# Mutating a nanobody against a Caulobacter excisionase-family protein

The target was a DNA binding domain protein of the excisionase family from Caulobacter.

Target sequence: MTSKSDTPTSADRLAYRVREAAQVLAISRSRFYQLVAEGEIRVLKAGARTLVRHSELVAYLDRLEENAAAEHGMRPRRACRR

Starting nanobody, numbered sequentially along the chain: QVQLQESGGGLVQAGGSLRLSCAASGSISNIIFAGWYRQAPGKQRELVAAIDSGGDIDYANSVKGRFTISRDNAANTVYLQMNSLKPEDTAVYYCNVVRVLRSGDNEAYWGQGTQVTVSS

All structures and outcomes here were computed predictions, untested by experiment.

## 1. Asp52Asn, Asn106Lys and Ala108Leu

Binder Asp52 in CDR2 grazed target Ala48 and Thr50. In CDR3, Asn106 lay against target Arg42 and Val43 and hydrogen-bonded to the Val43 backbone, while Ala108 touched target Ala37. The mutations were predicted to weaken binding greatly. No reliable pose emerged to show which was responsible, and the starting design stayed.

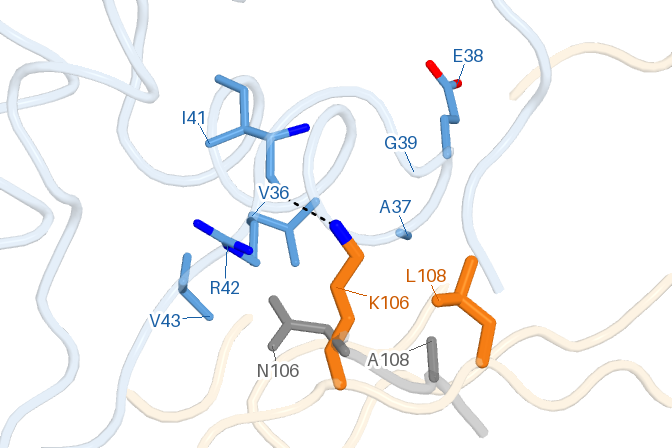
Asn106Lys and Ala108Leu near target Ala37, Arg42 and Val43, with old side chains gray, new ones orange and target residues blue. Here and below, any dashes link polar atoms that lie close in one sampled model; the text follows the consensus of the predictions, so the two can differ.

## 2. Asp58Gly and Val100Trp

Binder Asp58 in CDR2 formed a salt bridge with target Arg29 and touched target Tyr33. Val100 in CDR3 brushed target Val43 and Lys45. The computed call was that binding went down, and the pair was dropped. Trp100 reached Lys45, but Gly58 only skimmed Tyr33, so losing that side chain may have outweighed the added contact.

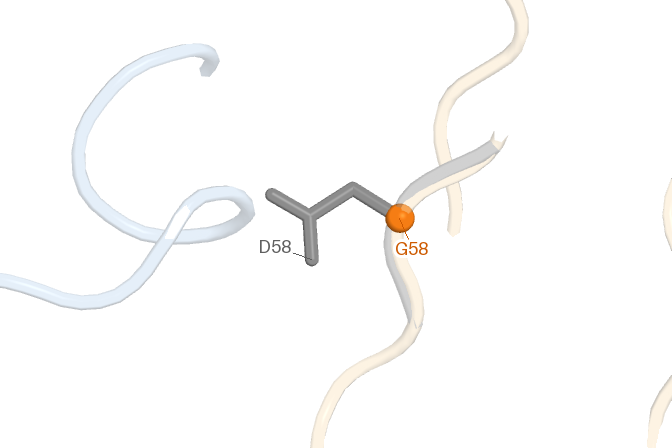
Asp58Gly, with the old binder laid onto the new pose.

## 3. Ser53Tyr

Binder Ser53 in CDR2 hydrogen-bonded to the backbone of target Ala48. As modeled, the mutation left binding about the same, and it was not kept. Tyrosine lost the bond and hardly met Ala48, suggesting that the bond contributed little.

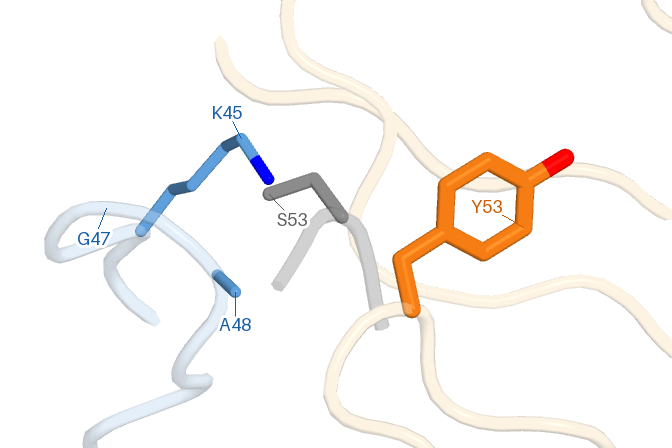
Ser53Tyr near target Lys45, Gly47 and Ala48.

## 4. Phe33Ile

Binder Phe33 in CDR1 rested on target Tyr33 and Val36, both helical. The prediction flagged an affinity gain, making this the best design so far. Ile33 kept only the Tyr33 contact, but binder Ile32 now reached target Leu44 and Lys45, and binder Asp52 hydrogen-bonded to target Thr50. The smaller side chain probably let its neighbors settle against the target's strands.

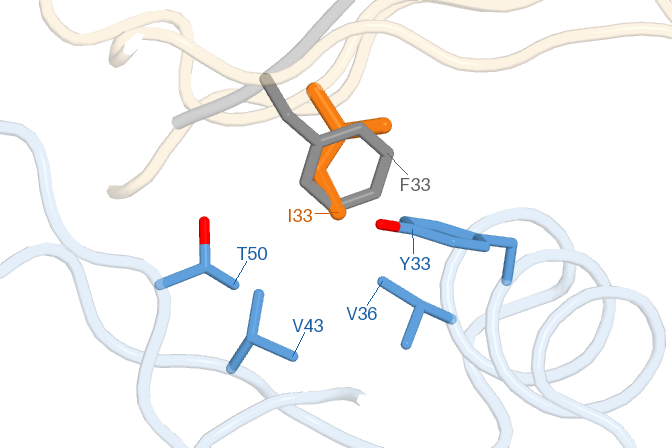
Phe33Ile among target Tyr33, Val36, Val43 and Thr50.

## 5. Asp52Ser, Gly54Phe and Gly104Glu

Binder Asp52 hydrogen-bonded to target Thr50, Gly54 in CDR2 made a backbone-to-backbone bond with target Ala48, and Gly104 in CDR3 grazed target Arg42. The mutations left the predicted hold far looser than in the best design so far, and were discarded.

Phe54 lay across target Ala48, Arg49 and Thr50, while Glu104 found no steady partner. Both hydrogen bonds disappeared, as did a salt bridge from binder Asp56 to target Arg19. The added bulk apparently could not replace these polar contacts.

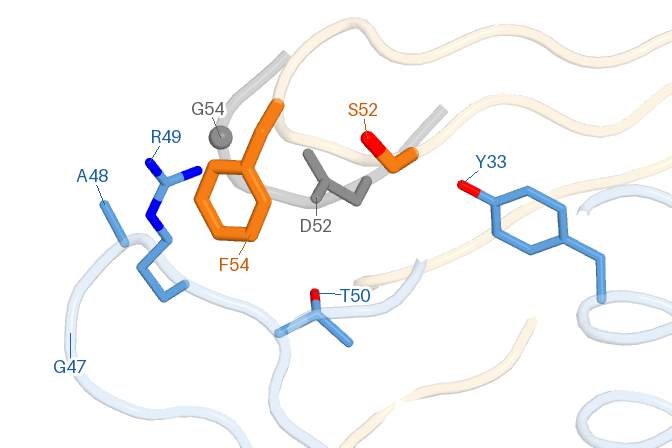
Gly54Phe and Asp52Ser near target Tyr33, Ala48, Arg49 and Thr50.

## 6. Val100Tyr

Binder Val100 made only glancing contact with target Val43 and Lys45. The mutant was expected to keep roughly the affinity of the best design so far, and was set aside. Tyr100 lay on target Leu44 and Lys45, and binder Asp56 paired with target Arg17, but the extra contacts brought no evident benefit.

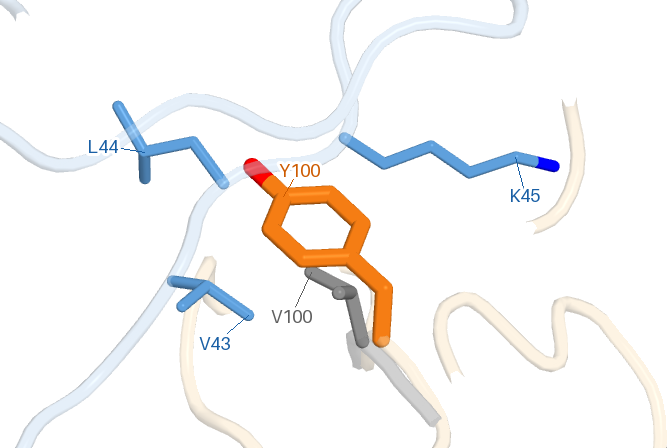
Val100Tyr beside target Val43, Leu44 and Lys45.

## 7. Asp56Asn and Asp58Tyr

In CDR2, binder Asp56 formed a salt bridge with target Arg19, and Asp58 formed one with target Arg29 while touching target Tyr33. The pair was predicted to strengthen binding and was carried forward.

Asn56 had no steady contact, whereas Tyr58 spread over target Arg29, Ser30 and Tyr33. Exposed salt bridges often yield little because water competes for both charges, which may explain why these were dispensable. Neither mutation was tested alone.

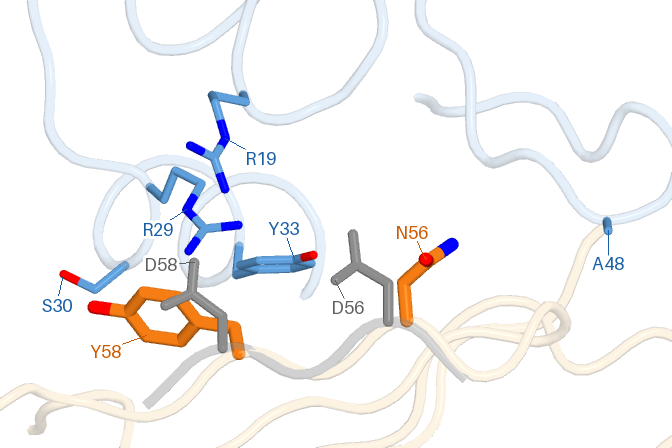
Asp58Tyr and Asp56Asn near target Arg19, Arg29, Ser30 and Tyr33.

## 8. Tyr58Asn

Binder Tyr58 covered target Arg29, Ser30 and Tyr33. The computed call was that binding stayed flat, so tyrosine remained. Asn58 hydrogen-bonded to Ser30 and still touched Tyr33, suggesting that a neutral polar side chain could serve as well as a ring.

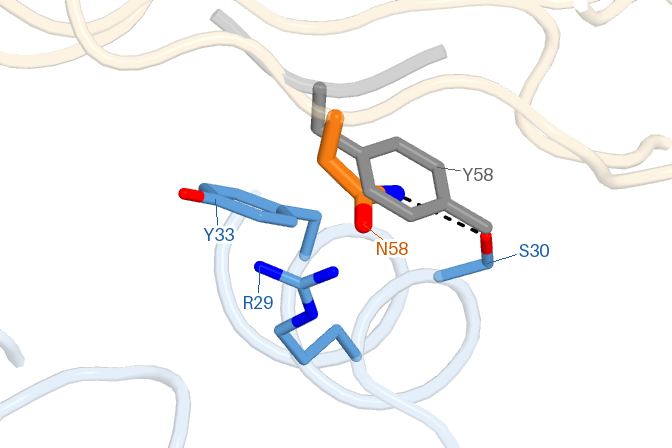
Tyr58Asn beside target Arg29, Ser30 and Tyr33.

## 9. Ser53Ile

Binder Ser53 now only brushed target Lys45 and Gly47. In the model, isoleucine appeared to leave binding unaffected, and serine stayed. Ile53 leaned on target Lys45 and Ala48, and binder Asn30 hydrogen-bonded to Lys45. These contacts may have been too peripheral to matter.

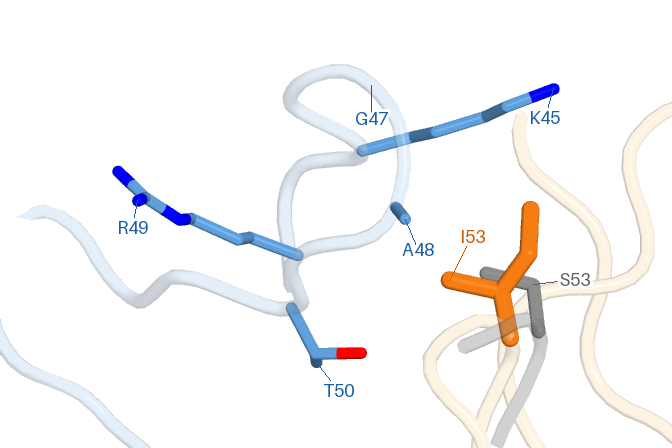
Ser53Ile near target Lys45, Gly47 and Ala48.

## 10. Gly54Leu, Val100Leu and Asp105Tyr

Binder Gly54 grazed target Ala48, Val100 grazed target Val43 and Lys45, and Asp105 in CDR3 formed a salt bridge with target Arg42. The prediction flagged a large affinity loss, and the mutant was dropped.

Leu54 met target Ala48 and Arg49, Leu100 met Lys45, and Tyr105 hydrogen-bonded to Arg42. However, binder Ile32 lost target Leu44 and Thr50. Bulk at 54 may have displaced the binder, although the lost salt bridge was another candidate.

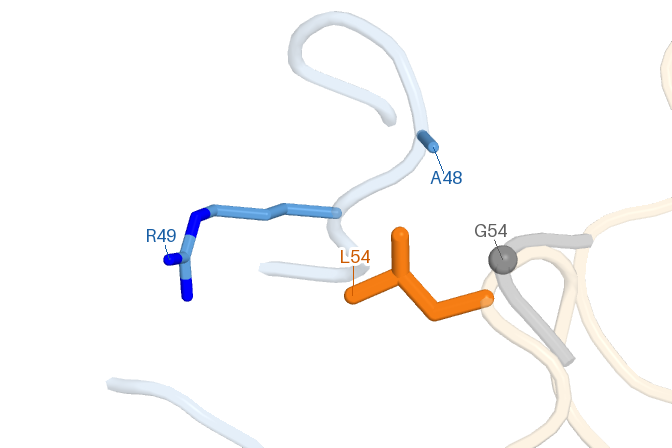
Gly54Leu beside target Ala48 and Arg49.

## 11. Asn96Ile and Asn106Gln

In CDR3, binder Asn96 touched target Ala37, while Asn106 rested on target Arg42 and bonded to the target's Val43 backbone. The pair left the modeled hold much looser and was not kept. No dependable pose was found. Glutamine's extra carbon could have misplaced the amide, but Ile96 might also have contributed.

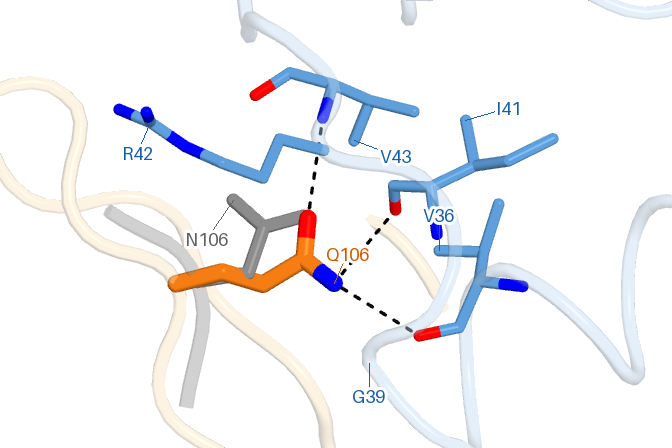
Asn106Gln near target Ile41, Arg42 and Val43.

## 12. Ile33Leu, Asn106Gly and Ala108Val

Binder Ile33 sat on target Tyr33, Asn106 bonded to the backbone of target Val43, and Ala108 skimmed target Ala37. The mutant was expected to lose much of its affinity and was discarded. It had no trustworthy pose. Glycine could not supply a side-chain hydrogen bond, a plausible but unisolated cause.

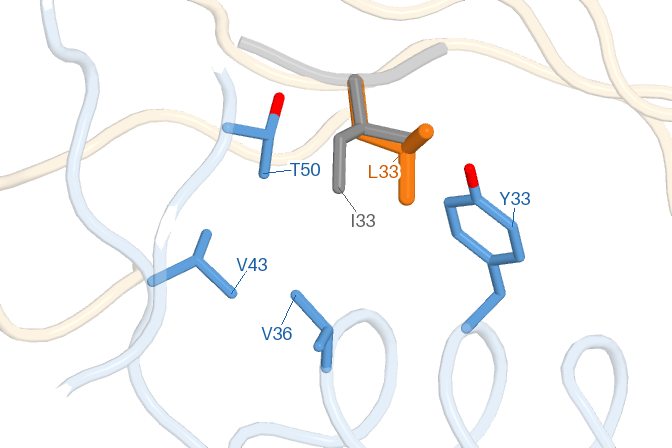
Ile33Leu near target Tyr33, Val36, Val43 and Thr50, with the mutant laid onto the earlier design's pose.

## 13. Ile32Val, Asp52Glu and Ala108Ile

Binder Ile32 in CDR1 lay against target Val43, Leu44, Lys45 and Thr50. Asp52 hydrogen-bonded to that threonine, and Ala108 hardly reached target Ala37. The mutations were predicted to strengthen binding, giving a new best design so far.

Val32 gave up Leu44 but gained a backbone hydrogen bond to Thr50. The longer Glu52 touched target Val18 and Thr50 and hydrogen-bonded to target Tyr33, while Ile108 settled on Ala37. Binder Ile33 also reached Thr50, and Val100 reached Leu44. The fit seemed closer, though no single mutation could be credited.

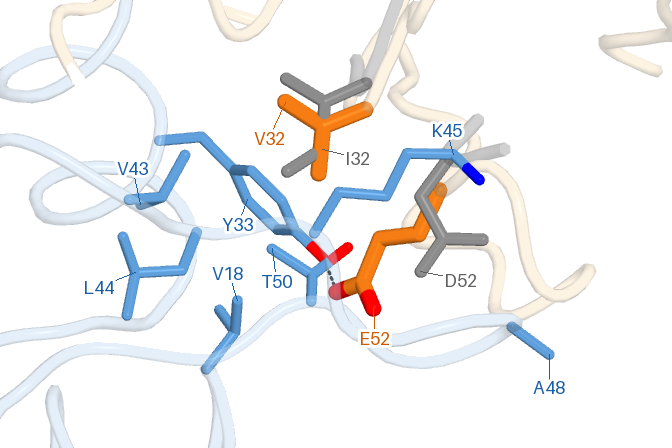
Ile32Val and Asp52Glu among target Val18, Tyr33, Val43, Lys45 and Thr50.

## 14. Ser53Ala

Binder Ser53 lightly touched target Lys45, Ala48 and Thr50. The computed call was that binding was about level, and serine was retained. Alanine made the same faint contacts, so the hydroxyl seemed unnecessary.

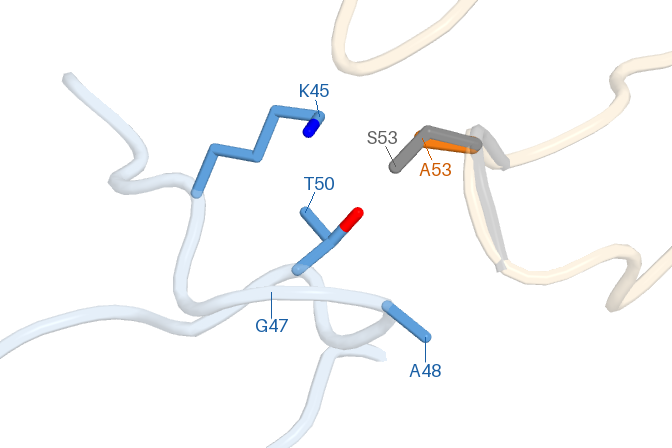
Ser53Ala near target Lys45, Ala48 and Thr50.

## 15. Val32Ile and Glu52Phe

Binder Val32 touched target Val43, Lys45 and Thr50, with a backbone hydrogen bond to the last. Glu52 touched target Val18 and Thr50 and bonded to target Tyr33. As modeled, the pair impaired binding severely, and it was dropped.

Both hydrogen bonds vanished, although Ile32 regained target Leu44. Phe52 pressed on Tyr33 and Thr50, while binder Ile33 lost both and binder Ala50 lost Tyr33. The ring probably crowded its neighbors away.

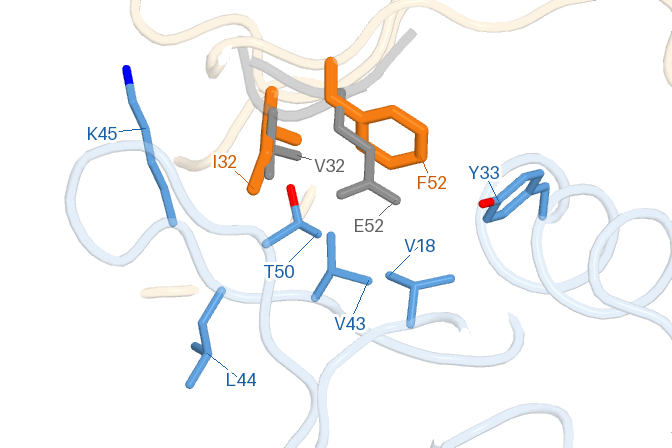
Val32Ile and Glu52Phe among target Val18, Tyr33, Val43 and Thr50.

## 16. Asn106Glu

Binder Asn106 rested on target Arg42 and bonded to the backbone of target Val43. The prediction flagged a large affinity loss, so asparagine stayed. No convincing pose remained, and here a single mutation was responsible. Glutamate is longer and cannot donate a hydrogen bond, and the nearby arginine apparently did not compensate.

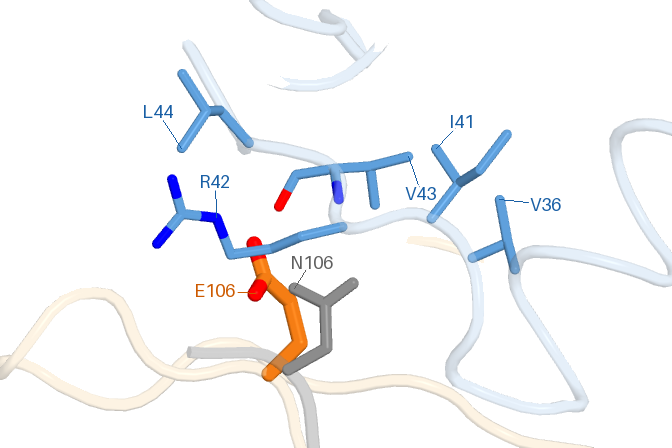
Asn106Glu near target Arg42 and Val43, with the mutant laid onto the earlier design's pose.

## 17. Ser53Arg and Asn106Ser

Binder Ser53 skimmed target Lys45, Ala48 and Thr50, and Asn106 held the backbone of target Val43. The pair left the predicted hold far looser and was discarded. Again there was no reliable pose. Ser106 may have been too short for the bond, although Arg53 could also have been repelled by Lys45.

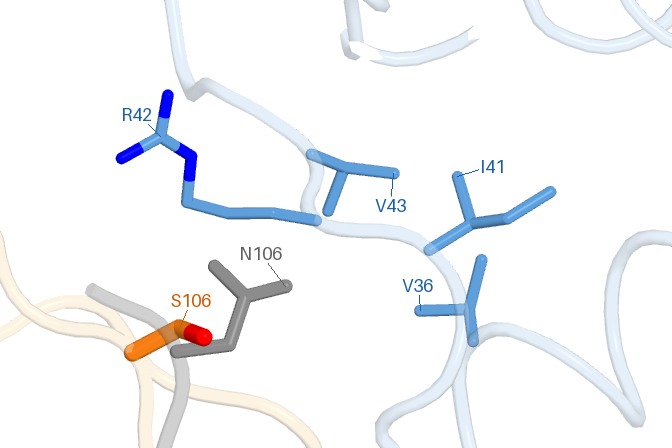
Asn106Ser near target Arg42 and Val43, with the mutant laid onto the earlier design's pose.

## 18. Ile31Ala, Val32Ile and Asn56Ser

Binder Ile31 in CDR1 grazed target Lys45, and Asn56 grazed target Arg17. Val32 touched target Val43, Lys45 and Thr50, bonding to Thr50 through its backbone. The mutant was expected to keep about the same affinity and was not adopted.

Ala31 had no steady contact, Ser56 brushed target Arg29, and Ile32 kept Lys45 and Thr50 without the bond. Binder Glu52 now hydrogen-bonded to Thr50, perhaps compensating. This tolerance of Ile32 pointed to Phe52 as the likelier problem in mutant 15.

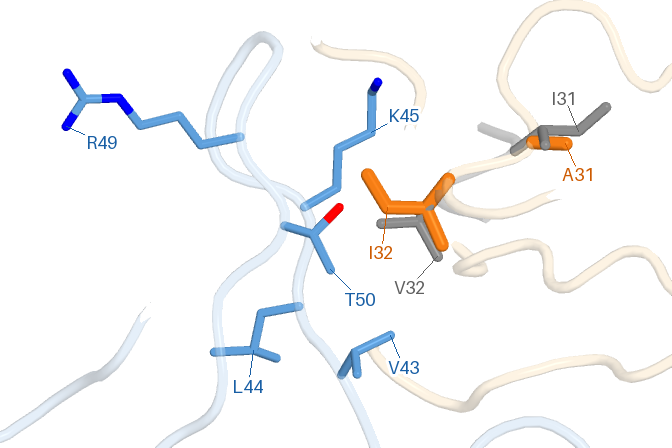
Val32Ile and Ile31Ala near target Val43, Lys45 and Thr50.

## What the predictions favored

The best design overall was mutant 13, carrying Ile32Val, Phe33Ile, Asp52Glu, Asp56Asn, Asp58Tyr and Ala108Ile. It had a confidently modeled interface and was predicted to bind far better than the start.

Final sequence: QVQLQESGGGLVQAGGSLRLSCAASGSISNIVIAGWYRQAPGKQRELVAAIESGGNIYYANSVKGRFTISRDNAANTVYLQMNSLKPEDTAVYYCNVVRVLRSGDNEIYWGQGTQVTVSS

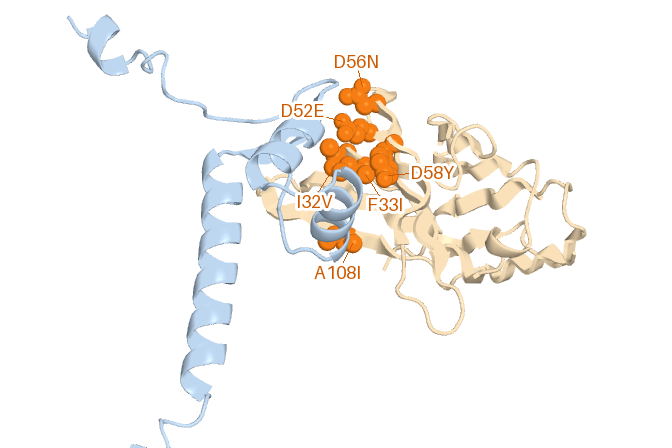
The final complex, with the target pale blue, the binder pale orange and side chains differing from the start as orange spheres.

The predictions most consistently favored asparagine at binder position 106, bonded to the backbone of target Val43. Every mutant replacing it lost its pose, though only glutamate was tested alone. Beside it, Asp105 paired with target Arg42.

Around target Tyr33 and Thr50, they favored compact branched side chains, isoleucine at 33 and valine or isoleucine at 32, with a hydrogen-bonding glutamate at 52. Position 58 suited neutral tyrosine or asparagine against target Ser30 and Tyr33. Binder Ile108 and framework Tyr37 and Trp110 covered target Ala37, while framework Leu47 lay on target Ser30 and Tyr33.

Glycine at 54 preserved a backbone bond to target Ala48. Bulk there, phenylalanine at 52 and glycine at 58 appeared only in mutants predicted to bind worse, always alongside other mutations, and so looked best avoided. Enlarging positions 53 or 100 alone brought no predicted gain.